# Nanobody variants against elongation factor P-like protein

The target is elongation factor P-like protein: MPRANEIKKGMVLNYNGKLLLAKDIDIQSPTARGAATLYKMRFSDVRTGLKVEERFKGDDIVDTVTLTRRYVDFSYVDGNEYVFMDKEDYTPYTFTKDQIEEELLFMPEGGMPDMQVLTWDGQLLALELPQTVDLEIVETAPGIKGASASARNKPATLSTGLVIQVPEYLSPGEKIRIHIEERRYMGRAD

The starting nanobody, numbered sequentially along its chain: EVQLVESGGGLVQPGRSLTLSCAASGSISDSDPMGWYRQAPGKQRELVAAIAGEGTKYADSVKGRFTISRDNAKNSIYLQMNSLRPEDTALYYCARLGTLYDGKAYWGQGTQVTVSS

Co-folded model of the target and the binder:
């Protein structure tokens, strides 16, 4: 069994009855003499998506789990069911709209590359999206000419219905790159 | 602009086979997801089989007995129905399945399959 100091981003723990995907690991130096180095770990619950934060000593024993990941493409919608197909063996994976409601805000028409499904013990757990996507702004306030202060942002509605903060100089019709997990504008696409 | 025309329904005895055909026309491409649905009297319409590219999906009640296939040269899909049971009796519809932003399916008028003992 691995120790907490061996945990890296992307590993999954079976901890207190939950499957926890490691998102960020912060090493905290002791502030008191004799105190141990602490590993503050931010997780996402694989089943619920809720954030979990835990602290470990480096030599704590943890239970890690290997999830199966498969690349998929979006295939079709049947009522409330969204079907994805394995890119290699064409196994269908079905999610309800509620299960992937957040992910759908980032998917352009026709899907996107590098999507994966997570399975464990024959169970479909989650849909994972890549790090970024390019989406078109469909609604926002008109661009402001001559604005020299880049600190001001405005809301923009994208083609998928996602609303994010963008710089005031952007206009409807522009395609932008977005960091999916952070919901953050990264720059103009192309 | 999408037109779907089913054929091949009829009256058959239990245990026999039947092949349904669906000719597609209009703006349907080779890559469009297609499927067969059925609706028995008093029941909701249910997906029987779907085909999208190389992938297929079947309802549990028909796995191992029914096979969906596609002939792109004829712009047609088929449903081979083997080992038919009385509970397979239904109006069978061909459909173009929904896409990510247009989840609405496009339907044919249906072909009746009756399996009588």

Every structure and every effect on binding described here comes from computation, and none has been measured.

## Round 1: Gly103Pro

Gly103, in the binder's CDR3, has no steady contact with the target. With proline in its place, predicted affinity increases, and this variant becomes the parent, the design on which further mutations are made.

Pro103 only grazes target Val77. Elsewhere, binder Lys57 gains a hydrogen bond to target Thr94, and binder Tyr101 loses contact with target Thr160. Proline restricts the backbone, so the benefit may come from a stiffer loop.

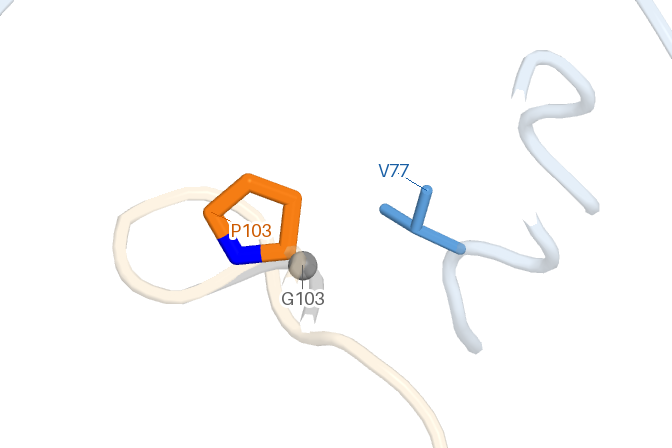
Gly103Pro beside target Val77, with the old residue in gray, the new side chain in orange and the target in blue. Each close-up shows one of several predicted models, with close polar atoms joined by dashes; the discussion ignores those that don't recur across predictions.

## Round 2: Tyr101Phe

Tyr101 of CDR3 lies against target Pro108 and Glu109 and forms a hydrogen bond with the Glu109 backbone. Removing its hydroxyl is predicted to be beneficial, and Phe101 is carried forward.

The ring loses the hydrogen bond but keeps both neighbors and adds target Ser159 and Thr160. Binder Leu47 also reaches target Tyr76, while binder Lys57 loses its bond to target Thr94. Without a hydroxyl to satisfy, the ring may settle more fully between the two target loops.

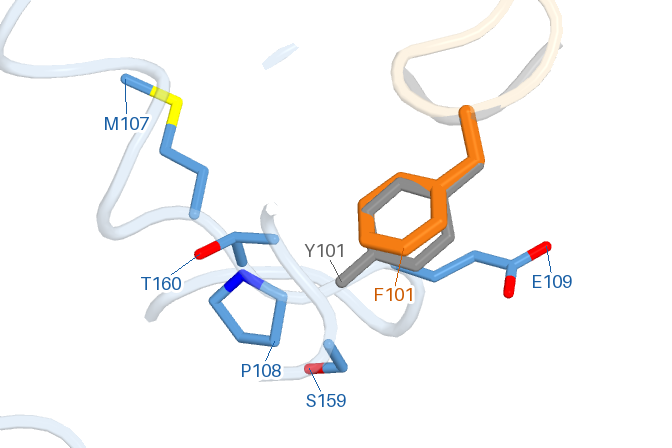
Tyr101Phe with target Met107, Pro108, Glu109, Ser159 and Thr160.

## Round 3: Leu100Trp

Leu100 of CDR3 sits against a hydrophobic cluster of target Phe74, Tyr82 and Met107. Predicted affinity decreases sharply with tryptophan, so the parent keeps leucine.

Trp100 retains target Phe74 and Met107 but trades Tyr82 for Leu104 and Glu109. Among other shifts, the neighboring binder Phe101 loses target Pro108 and Thr160. The indole is probably too large to sit as leucine does, and accommodating it appears to disturb the next residue.

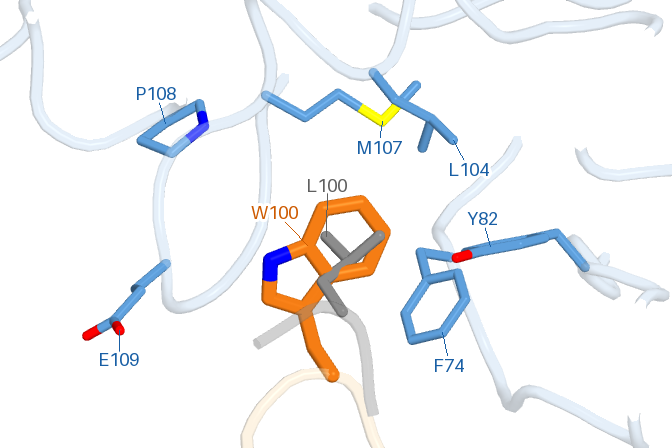
Leu100Trp among target Phe74, Tyr82, Leu104, Met107 and Glu109.

## Round 4: Leu97Phe

Leu97, also in CDR3, rests on target Tyr76. Phenylalanine is predicted to be strongly deleterious and is not kept.

Phe97 still touches Tyr76, but binder Leu47 loses that ring and binder Pro103 loses target Val77. Binder Thr99 and Leu100 pick up contacts with target Glu109, which do not compensate. The larger side chain likely crowds Tyr76 and shifts CDR3.

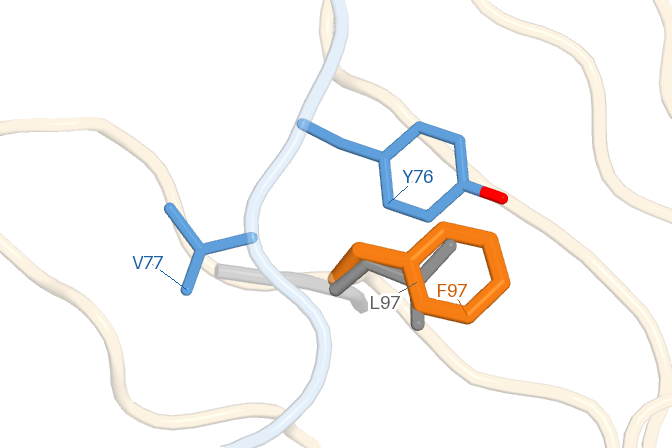
Leu97Phe next to target Tyr76 and Val77.

## Round 5: Ala50Glu

Ala50, in CDR2, is another binder residue in contact with target Tyr76. Glutamate brings a large decrease in predicted affinity, and the parent is unchanged.

Glu50 stays against Tyr76, but binder Leu47 loses it, and binder framework residue Tyr37 loses both its hydrogen bond and its packing with target Asp78. A long, charged side chain probably fits poorly where a methyl group sits, and repulsion from Asp78 may add to the cost.

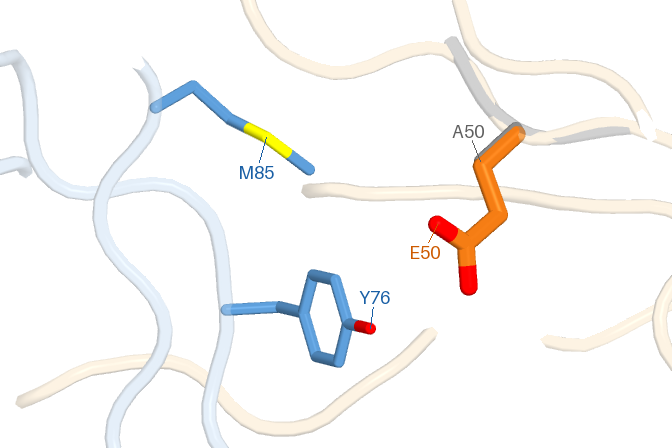
Ala50Glu with target Tyr76 and Met85, the parent superimposed on the variant's pose.

## Round 6: Gly98Met

Gly98 of CDR3 forms a backbone-to-backbone hydrogen bond with Val77, in a strand of the target. Methionine is predicted to be highly deleterious, so glycine stays.

The variant cannot be placed reliably on the target, leaving no contacts to interpret. One possibility is that the close approach of the two backbones is hard to maintain with a side chain present.

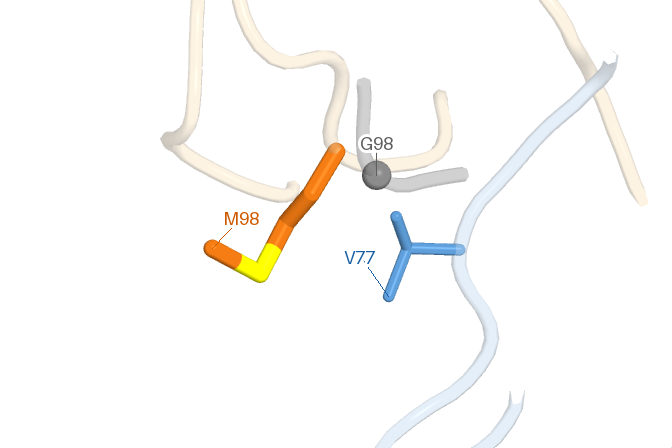
Gly98Met near target Val77, the variant superimposed on the parent's pose.

## Round 7: Lys57Asn

Lys57 of CDR2 leans on target Pro92. Predicted affinity increases with asparagine, and Asn57 joins Pro103 and Phe101 in the parent.

Asn57 preserves the Pro92 contact and adds a hydrogen bond to target Tyr76. The short amide seems well placed to give a polar partner to a tyrosine that the binder otherwise surrounds with nonpolar side chains.

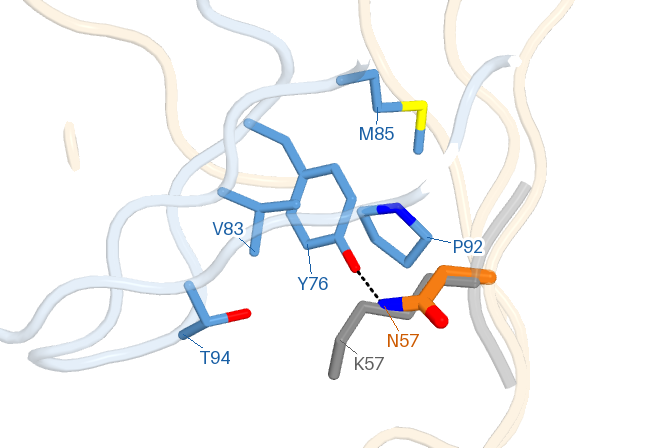
Lys57Asn with target Tyr76, Val83, Met85, Pro92 and Thr94.

## Round 8: Gly98Ala

This mutation adds a single methyl group to binder Gly98, the backbone partner of target Val77. Predicted affinity decreases steeply, and the variant is set aside.

The backbone hydrogen bond survives, but binder Phe101 loses target Pro108, Ser159 and Thr160. Glycine can adopt backbone angles that are costly for other residues, so it may permit the loop shape that positions Phe101. A mutation can thus keep its own contact while disrupting others three residues away.

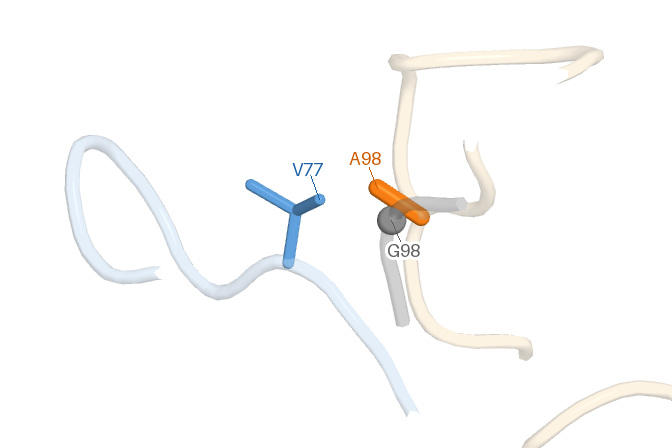
Gly98Ala beside target Val77.

## Round 9: Ala52Asn

Ala52 of CDR2 makes only glancing contact with target Ser75. Asparagine is predicted to be neutral, and the parent retains alanine.

Asn52 packs against Ser75 and hydrogen-bonds to its backbone, while binder Glu54 loses its hydrogen bond to target Tyr90. The gain and the loss may roughly cancel.

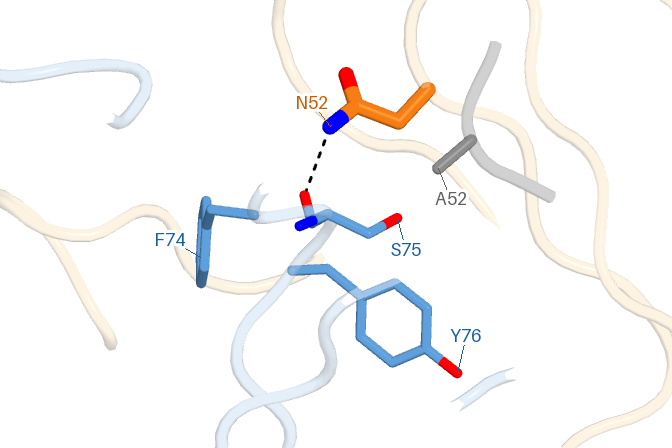
Ala52Asn alongside target Phe74, Ser75 and Tyr76.

## Round 10: Leu100Gly

Here binder Leu100 gives up the side chain that contacts target Phe74, Tyr82 and Met107. The result is a large decrease in predicted affinity, and the mutation is dropped.

No dependable model of the complex emerges, so any explanation rests on the parent's structure. Glycine would leave the hydrophobic cluster uncovered and loosen the loop. Taken with the tryptophan result, this suggests a site suited to a medium-sized nonpolar residue.

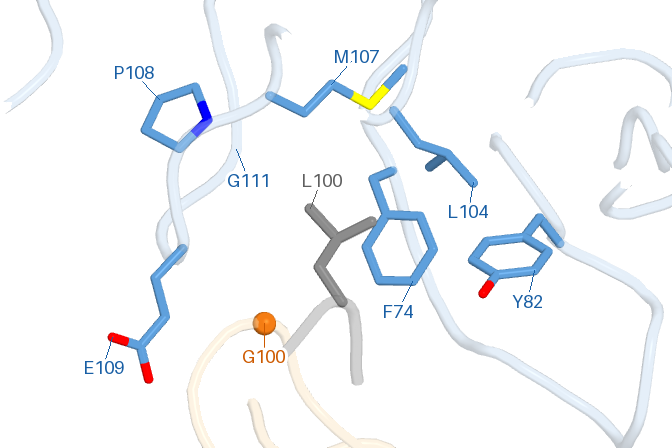
Leu100Gly overlaid on the parent's pose, with target residues including Phe74, Tyr82 and Met107.

## Round 11: Thr56Ser

Thr56 of CDR2 just brushes target Met85. Predicted affinity is essentially unchanged with serine, so threonine remains.

Ser56 has the same marginal contact. The methyl group that distinguishes the two residues probably contributes little to the interface.

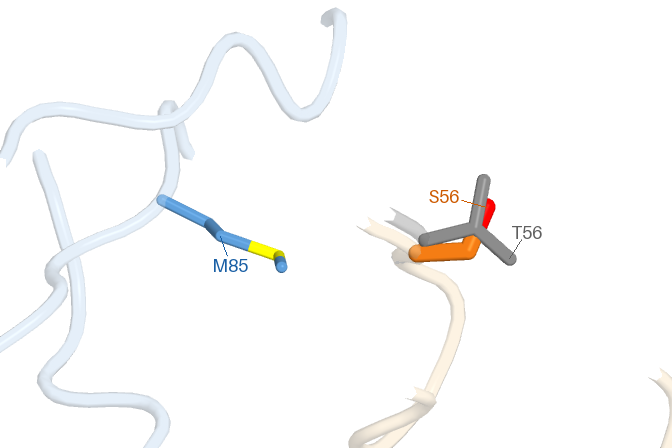
Thr56Ser near target Met85.

## Round 12: Leu97Phe with Asn57 present

Binder Leu97, which contacts target Tyr76, is again replaced by phenylalanine, this time in the parent carrying Asn57. The mutation is predicted to be strongly deleterious, and leucine is retained.

Phe97 touches Tyr76, and binder Asn57 gains a contact with target Met85. As in round 4, however, binder Leu47 and Pro103 lose target Tyr76 and Val77, respectively. The same losses in two backgrounds support the idea that the ring is too bulky here.

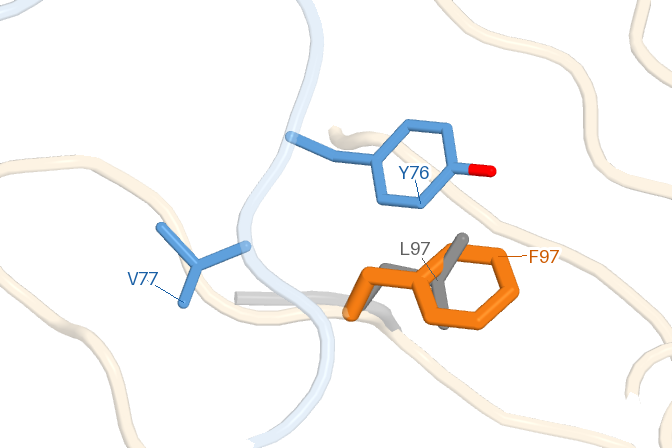
Leu97Phe in the Asn57 background, with target Tyr76 and Val77.

## Round 13: Asn57His

Binder Asn57 hydrogen-bonds to target Tyr76 and lies against target Pro92. Histidine leaves predicted affinity about level, and the parent keeps asparagine.

His57 reproduces both interactions. Amide and imidazole groups can each donate or accept a hydrogen bond, so what seems to matter is a compact polar group that engages Tyr76, as lysine does not.

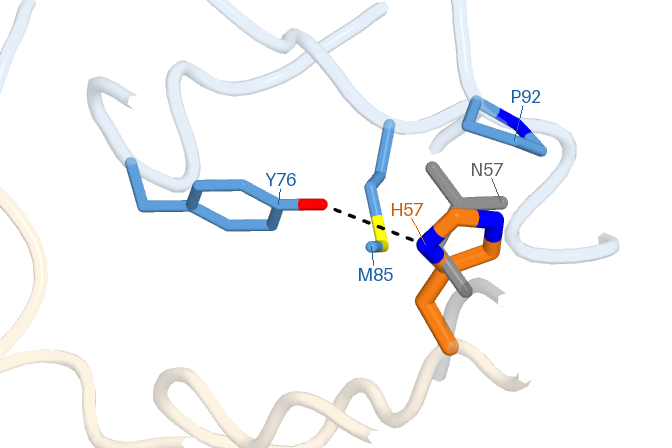
Asn57His with target Tyr76, Met85 and Pro92.

## Round 14: Gly98Ile

A branched side chain now goes onto binder Gly98, whose backbone bonds to that of target Val77. Predicted affinity decreases, and glycine stays in the parent.

Ile98 keeps the hydrogen bond and adds packing against Val77, but binder Phe101 loses target Pro108, Ser159 and Thr160, just as with alanine. The added packing may explain why the penalty is smaller than for alanine or methionine. Since the cost does not follow side-chain size, loop conformation is a likelier cause than crowding alone.

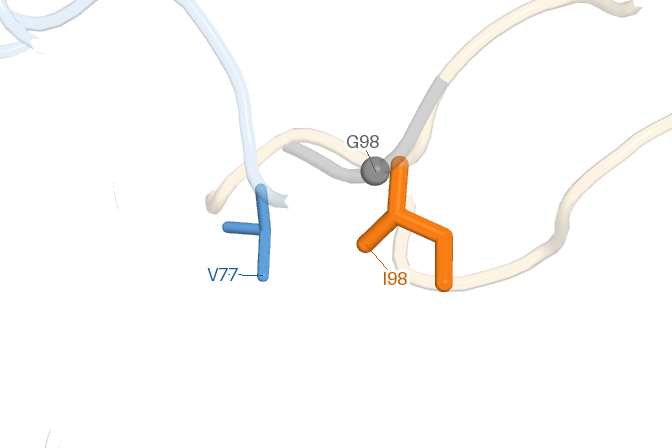
Gly98Ile beside target Val77.

## Round 15: Phe101Arg

Binder Phe101 spans target Pro108, Glu109, Ser159 and Thr160. The change to arginine is predicted to be neutral and is not carried forward.

Of those four partners Arg101 keeps only Glu109, with which it forms a salt bridge. Binder Leu100 also gains contact with Glu109, while binder Pro103 loses target Val77. The charge pair apparently makes up for the lost packing, so two quite different chemistries fare alike.

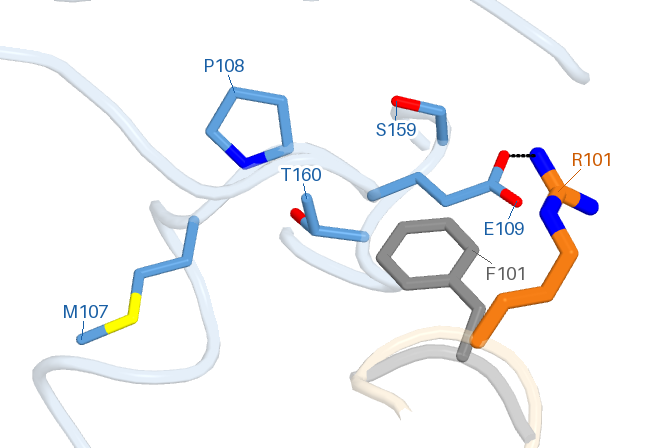
Phe101Arg with target Met107, Pro108, Glu109, Ser159 and Thr160.

## Round 16: Ala52Gly

Binder Ala52, in light contact with target Ser75, loses its methyl group. Predicted affinity decreases greatly, so alanine is kept.

The nanobody adopts a different pose, in which Gly52 grazes target Tyr90. The slight original contact does not explain so large an effect. Because asparagine is tolerated here, the cause may be the extra flexibility that glycine gives CDR2.

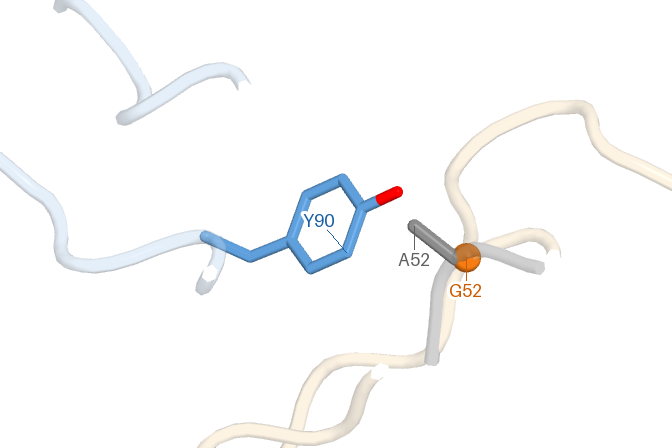
Ala52Gly with target Tyr90, the parent superimposed on the variant's pose.

## Round 17: Glu54Gln

Glu54 of CDR2 lies against target Tyr90 and hydrogen-bonds to it. Glutamine makes no appreciable difference to predicted affinity, and the parent stands.

Gln54 keeps the packing without the hydrogen bond. Neither that bond nor the negative charge appears to contribute much, perhaps because water competes for these polar groups.

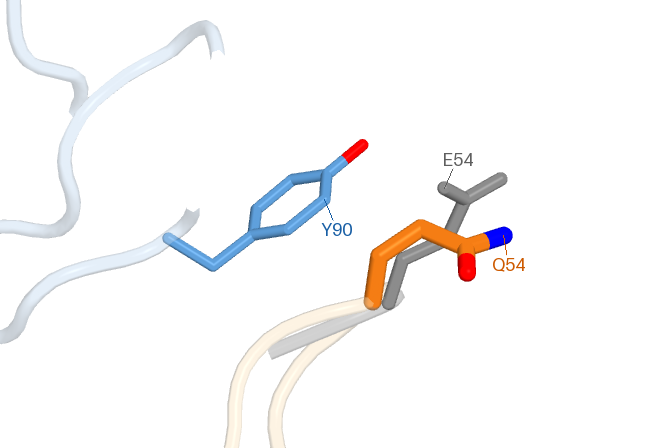
Glu54Gln next to target Tyr90.

## Lys57Asn + Tyr101Phe + Gly103Pro

The best design of the series carries these three mutations: EVQLVESGGGLVQPGRSLTLSCAASGSISDSDPMGWYRQAPGKQRELVAAIAGEGTNYADSVKGRFTISRDNAKNSIYLQMNSLRPEDTALYYCARLGTLFDPKAYWGQGTQVTVSS

Its predicted affinity is far higher than that of the starting nanobody, and its interface is modelled with moderate confidence.

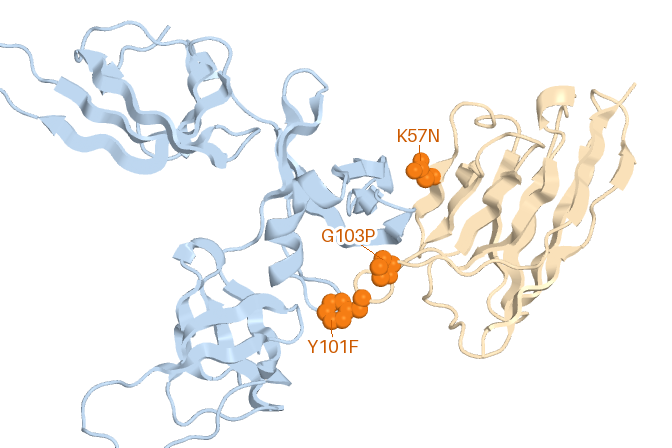
The whole complex, with the target in pale blue, the binder in pale orange and the side chains of binder Asn57, Phe101 and Pro103 as orange spheres.

## What the predictions favor against this target

The predictions favor a binder built around the target strand bearing Tyr76, Val77 and Asp78. Binder Pro33, Leu47, Ala50 and Leu97 surround Tyr76 with small or medium nonpolar side chains, and asparagine or histidine at binder position 57 supplies its hydrogen bond. Binder Gly98 pairs with the Val77 backbone, while Tyr37 and Leu47 of the framework meet Asp78. The roles of binder positions 33, 37 and 47 rest on modelled contacts alone, since none is varied.

Further along CDR3, the predictions favor leucine at 100 against target Phe74, Tyr82 and Met107, and proline over glycine at 103. Position 101 does about equally well with phenylalanine spanning two target loops or arginine pairing with target Glu109. In CDR2, Ala52Asn, Glu54Gln and Thr56Ser are each tolerated without predicted gain.

The binder changes to avoid are phenylalanine at 97, tryptophan at 100, glutamate at 50, glycine at 52 or 100, and, judging from three substitutions, any side chain at 98. Several of these keep a local contact while displacing other binder residues, so each mutation is best judged across the whole interface.